Researcher: The target is a DUF4406 domain-containing protein from Bacillota, possibly just one domain of it: MNKTKYYPLVYICSPFSGDVENNVIKAQKYSRYALDKGNIPIAPHLLFPQFMSDEKERRLAMHFNYVLLGKCEEVWVFGDNISPGMAEELKIAENRNMKIKYIKEVV

The starting binder is a nanobody, numbered sequentially along its chain: QVQLVESGGGLVQPGGSLRLSCAASRSISSFVAVGWYRQAPGKERESVASHIKFHDTEYADSVKGRFTISRDNAKNTVYLQMNSLKPEDTAVYYCTTYSLLTKERSWGQGTQVTVSS

The two are predicted to dock like this:
């Protein structure tokens, strides 16, 4: 029987709004960092905005983010500033007693 | 590869209003971010108004309560309503979009706004 390393799902909690161009690049780096640490990175803010409508599907996109959050074993929080969207994700994670890891610096 | 064409700039007196338009060659709803930047002589380009999908619209502190970004998806047009204009608002105003898929930011050619007596 081949042993396959288990990779837990980890939710990537990081800024998106504001400097979106830089925040997208950083979110990709954060996702890579989580992978290098042996996890499956889940970054819905890099996924759903590519194809979901803000006008028609905003509530659905938010719901999908929270569903994926609930499927993860841990939440990894990146950066020094907690945006309103990150604060909502953290509130949900705390209410569910999820493990939350704060990561201050990633190169 | 999107083409952005601004219009509506000009000369206006302090306290006046202008409405800038930005016509896009592709659907605006397909971009994760749309916004307006401005650049005054001798200064760096700065964000004025920004709308990012699934987030609240953000405004520069200097324009909050005076400027409003909006869009008409049927016309593929982004607007900037500028009220209570001040001489400090004098700048070239640029429409911009950002695509998450291509990670490319596109810019218009800019439209001059001059607020002077």
């Amino acid at each position: 029987m081949n042993k396959t390393k288990y990779y837990p799902l980890v939710y990537i909690c990081s800024p998106f709004s504001g400097d979106v161009e830089n925040n997208v690049i950083k979110a990709q780096k954060y996702s890579r960092y989580a992978l290098d640490k042996g996890n499956i990175p889940i970054a819905p803010h890099l996924l759903f905005p590519q194809f979901m409508s803000d006008e028609k599907e905003r509530r659905l996109a938010m719901h999908f983010n929270y569903v994926l959050l609930g499927k993860c074993e841990e939440v990894w929080v990146f950066g020094d500033n907690i945006s309103p969207g990150m604060a909502e994700e953290l509130k949900i994670a705390e209410n569910r007693n999820m493990k939350i890891k704060y990561i201050k610096e990633v190169v | 590869q999107v083409q952005l064409v601004e219009s509506g700039g000009g000369l206006v007196q302090p306290g006046g209003s202008l409405r800038l338009s930005c016509a896009a060659s592709r659907s605006i709803s397909s971009f994760v971010a749309v916004g307006w930047y401005r650049q005054a002589p001798g200064k760096e380009r700065e964000s004025v108004a920004s709308h990012i999908k699934f987030h609240d619209t953000e405004y520069a502190d200097s324009v909050k309560g005076r400027f409003t970004i909006s869009r008409d998806n049927a016309k593929n047009t982004v607007y900037l309503q500028m009220n209570s204009l001040k001489p400090e608002d004098t700048a070239v105003y640029y429409c911009t979009t950002y695509s998450l898929l291509t990670k490319e930011r596109s810019w218009g050619q800019g439209t001059q706004v001059t607020v002077s007596s």

How does it sit?

Modeller: Every structure and outcome here is computed by a structural model, so the effects are plausible but untested. In CDR2, the binder's F54 nestles among target P49, M52, S53, D54, R58 and A61, while its I52 and H55 cover the target loop at F16 and S17. In CDR3, Y98 lies against target V20 and E21, L100 meets target V24, L46, P49 and Q50, and R105 forms a salt bridge with target E21. Framework residues R71 and N73 reach target E55. Each mutant is compared with the parent, the best design so far.

Researcher: What does F54A do?

Modeller: It is strongly disfavored by the calculation. Alanine removes the ring that sits between target P49, M52, R58 and A61, and the binder no longer takes up a reliable position. That suggests the ring is an anchor.

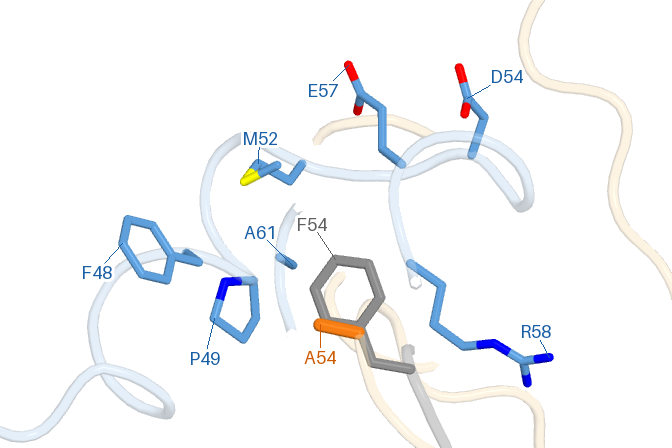
F54A beside target P49, M52, R58 and A61, with the old side chain gray, the new one orange and target residues blue. Only one of the repeated predictions is pictured each time, with dashes for its possible hydrogen bonds; the text counts only contacts that most of the models share.

Researcher: And H55W, next door?

Modeller: This mutant is predicted to bind more weakly. Tryptophan keeps histidine's contacts with target F16 and S17 and the backbone hydrogen bond to target R58, and also reaches target G85. The contacts don't explain the loss, though the larger ring may fit less comfortably.

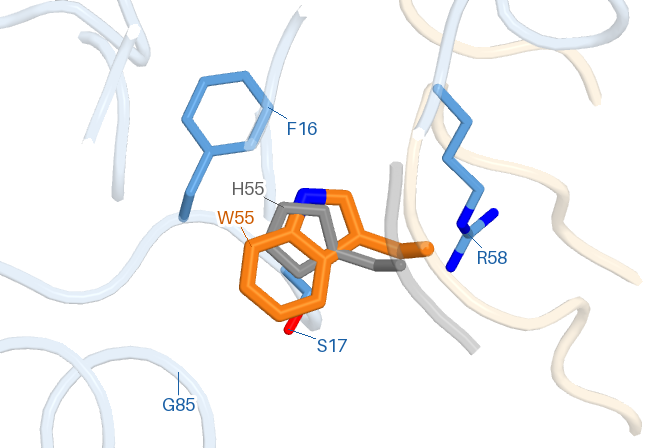
H55W with target F16, S17, R58 and G85.

Researcher: What about F54H?

Modeller: It is expected to be a weaker binder. Histidine still lies against target P49, M52, R58 and A61, and adds hydrogen bonds to the backbone of target M52 and S53. Binder E58 also gains one to the backbone of target G18. These apparently don't compensate for a smaller, more polar ring in a partly hydrophobic site.

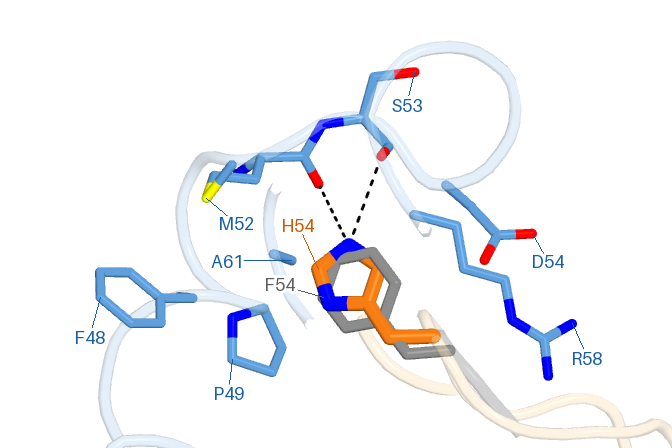
F54H among target P49, M52, S53, R58 and A61.

Researcher: In CDR3, how does Y98L fare?

Modeller: The calculation disfavors it. Leucine touches target V20 and E21 as tyrosine does, but binder I52 loses contact with target G18. Tyrosine's broad face probably covers this stretch of helix better.

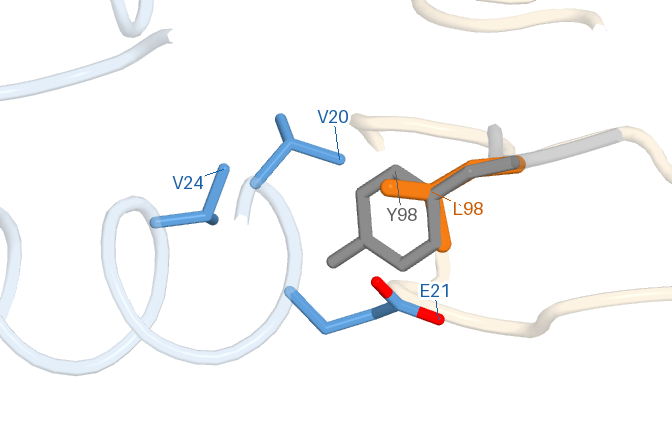
Y98L with target V20, E21 and V24.

Researcher: And L100R?

Modeller: Binding is predicted to be much weaker. Leucine fits against target V24, L46, P49 and Q50, whereas with arginine no dependable arrangement emerges. A long, charged side chain is likely hard to bury on this largely nonpolar patch.

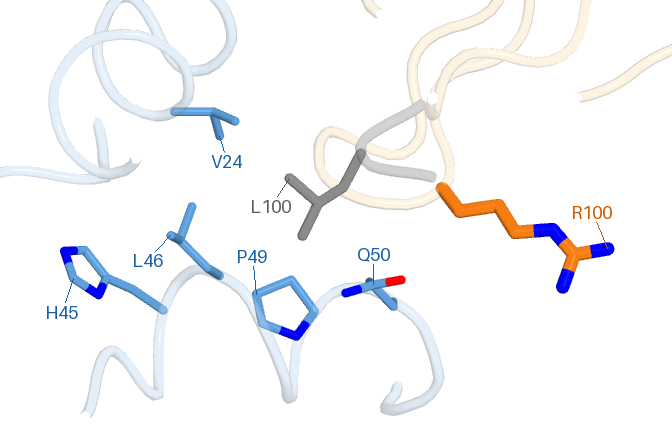
L100R with target V24, L46, P49 and Q50.

Researcher: What about the same change one position along, L101R?

Modeller: That mutant is predicted to bind more tightly, and it becomes the parent. Both leucine and arginine only graze target Q50, so the contacts offer no explanation. One possibility is that this position is exposed to water, which suits a charged group.

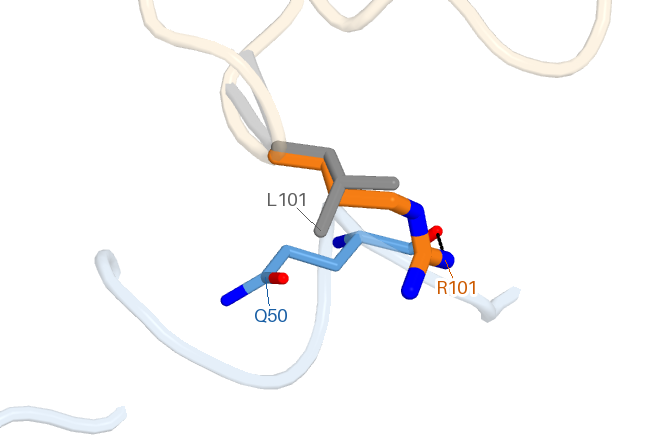
L101R beside target Q50.

Researcher: On that parent, what does F54L do?

Modeller: It is expected to be a far weaker binder. Leucine touches target F48, P49 and A61 but gives up the ring's packing against M52, S53, D54 and R58. Elsewhere, binder N73 loses its hydrogen bond to target E55, and binder K53 and L100 lose some packing, although binder E58 gains hydrogen bonds to target S17 and G18. Hydrophobicity alone seems insufficient here, and a flat ring appears to matter.

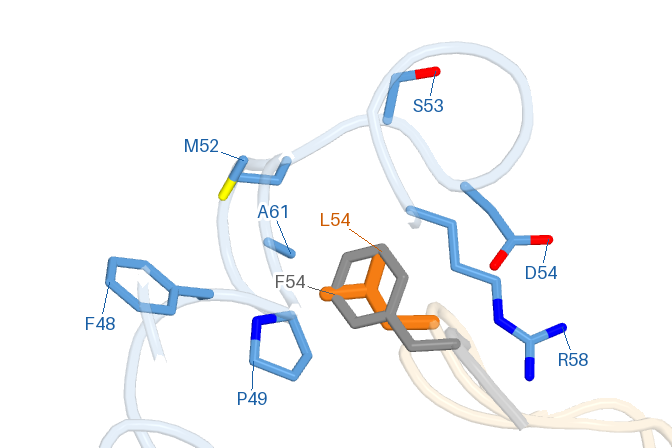
F54L among target F48, P49, M52, R58 and A61.

Researcher: How about Y98H?

Modeller: The calculation strongly disfavors it. Where tyrosine rests on target V20 and E21, histidine leaves the binder without a well-defined placement. Since this is a bigger setback than leucine, nonpolar bulk may count for more than simply having a ring.

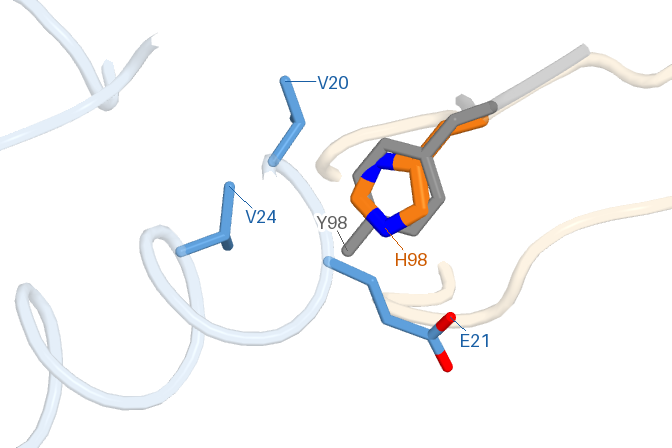
Y98H with target V20, E21 and V24.

Researcher: In CDR1, what does S29D do?

Modeller: Tighter binding is predicted, so it joins L101R in the parent. Serine has no lasting contact with the target, while aspartate rests against target S53 and hydrogen-bonds to it and to the backbone of target D54. This new polar attachment seems to outweigh both the nearby negative charge of target E55 and the lost packing of binder K103 on target Q28.

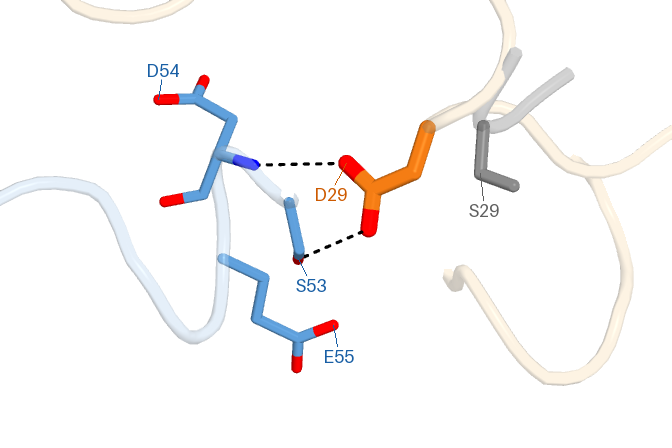
S29D with target S53, D54 and E55.

Researcher: And A33E?

Modeller: Predicted binding is essentially unchanged, and the parent stays as it is. Alanine just brushes target V20, and the longer glutamate packs against it. Any gain may be offset by placing a charge beside a nonpolar residue.

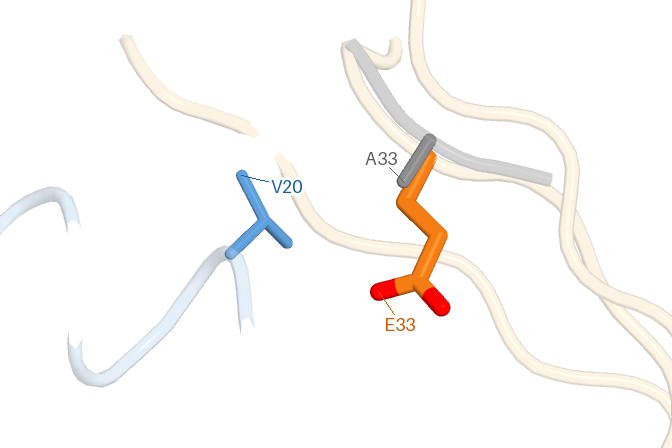
A33E beside target V20.

Researcher: What happens with K53R?

Modeller: This substitution is disfavored. Lysine hydrogen-bonds to the backbone of target P49 and M52, and arginine keeps only the bond to P49. Binder D29 also loses its hold on target S53 and D54. The charge is the same, so the bulkier tip probably disturbs the local geometry.

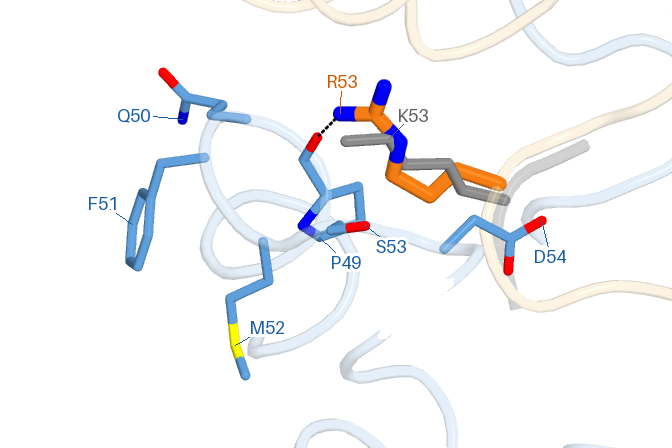
K53R with target P49, M52, S53 and D54.

Researcher: And R105Y?

Modeller: A weaker binder is expected. Tyrosine still lies against target E21 but cannot replace arginine's salt bridge, and binder L100 slips off target P49. The charge pairing appears to be worth keeping.

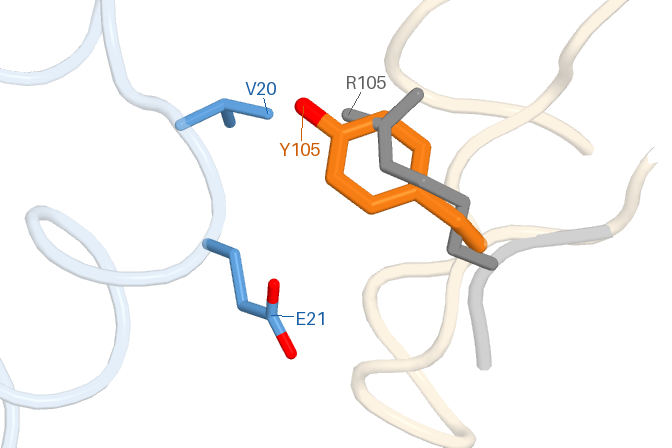
R105Y with target V20 and E21.

Researcher: What about two together, K53F/L100G?

Modeller: The pair is predicted to bind far more weakly, and no convincing complex forms. Phenylalanine cannot make lysine's hydrogen bonds to the backbone of target P49 and M52, and glycine removes the side chain covering target V24 and L46. Either could be responsible, and this mutant cannot separate them.

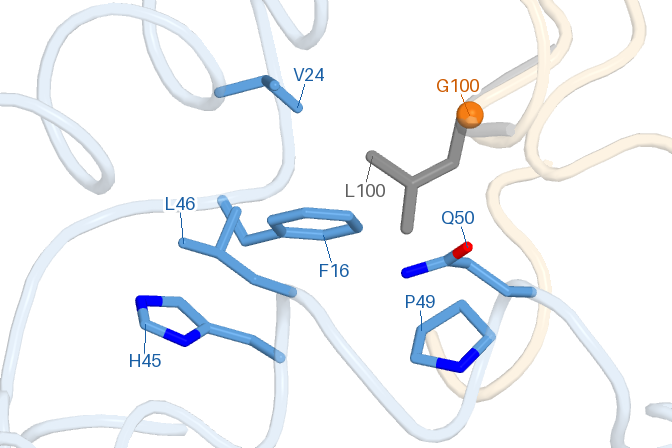
L100G, with the mutant laid onto the parent's pose, near target V24, L46, P49 and Q50.

Researcher: How does Y98N compare with the parent?

Modeller: It is heavily disfavored by the calculation. Asparagine loses tyrosine's contact with target V20 and scarcely reaches E21. Binder L100 picks up target F16, and binder R105 gains a backbone hydrogen bond to target E21, without rescuing it. As with histidine, a smaller polar side chain seems to leave this surface poorly covered.

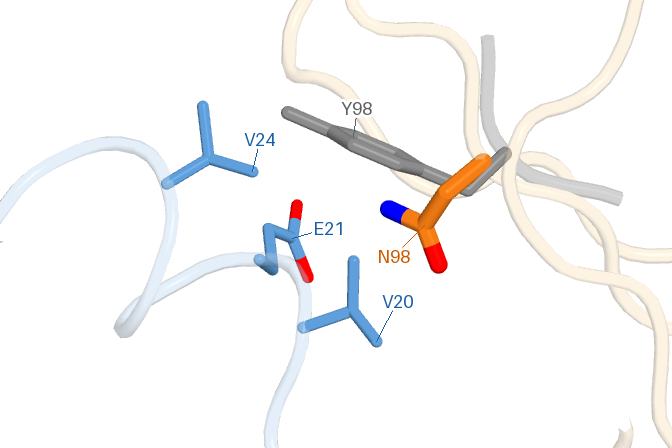
Y98N with target V20, E21 and V24.

Researcher: What does F54L do now that the parent carries S29D?

Modeller: Again, much weaker binding is predicted. Leucine retains target F48, P49 and A61 but loses the packing on M52, S53, D54 and R58, along with a backbone hydrogen bond to R58. Binder D29 lets go of target S53 and binder I52 of target G18, and a new salt bridge from binder R71 to target D54 doesn't make up for it. The ring may help hold its neighbors in place.

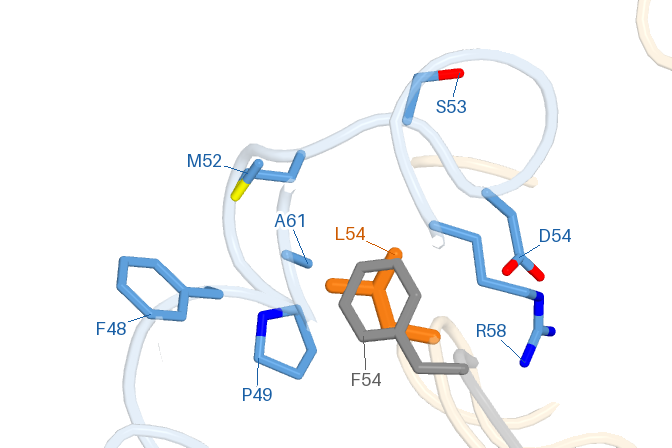
F54L with target F48, P49, M52, S53, D54, R58 and A61.

Researcher: And A33E/K103L?

Modeller: This mutant is expected to be a stronger binder and becomes the parent. Binder E33 packs on target V20, as before. L103 gives up lysine's hydrogen bond to target Q28 and only skims target V24 and Q28, while binder R101 gains a hydrogen bond to the backbone of target Q50. A33E alone is neutral on the same parent, which points to K103L or to the combination. A small adjustment of CDR3 might be the reason.

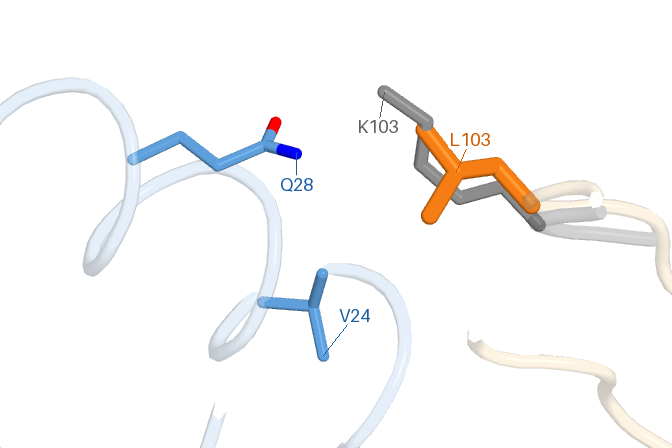
K103L with target V24 and Q28.

Researcher: Which design comes out best overall?

Modeller: The one carrying S29D/A33E/L101R/K103L, which is predicted to bind far more tightly than the start and has a confidently modelled interface: QVQLVESGGGLVQPGGSLRLSCAASRSIDSFVEVGWYRQAPGKERESVASHIKFHDTEYADSVKGRFTISRDNAKNTVYLQMNSLKPEDTAVYYCTTYSLRTLERSWGQGTQVTVSS

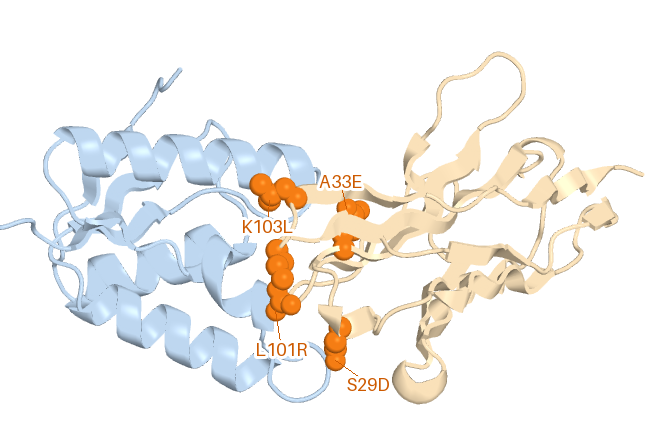
The whole final complex, with the target pale blue, the binder pale orange and the side chains that differ from the start as orange spheres.

Researcher: So what does this target want from a binder?

Modeller: The predictions favor a core of well-fitted, mostly nonpolar side chains. That means phenylalanine at binder position 54 between target P49, M52, R58 and A61, tyrosine at 98 over target V20 and E21, and leucine at 100 against target V24 and L46. Around these, they favor lysine at 53 for the target backbone, histidine over tryptophan at 55, and arginine at 105 to pair with target E21.

The predicted gains come at the margins, from aspartate at 29 bonding to target S53, arginine at 101 near target Q50, and leucine at 103 together with glutamate at 33. The calculation argues against shrinking the rings at 54 and 98 or making them more polar, putting arginine at 100, and swapping the lysine at 53 even for another positive residue. Extra hydrogen bonds are not predicted to repay a poorer fit in the core.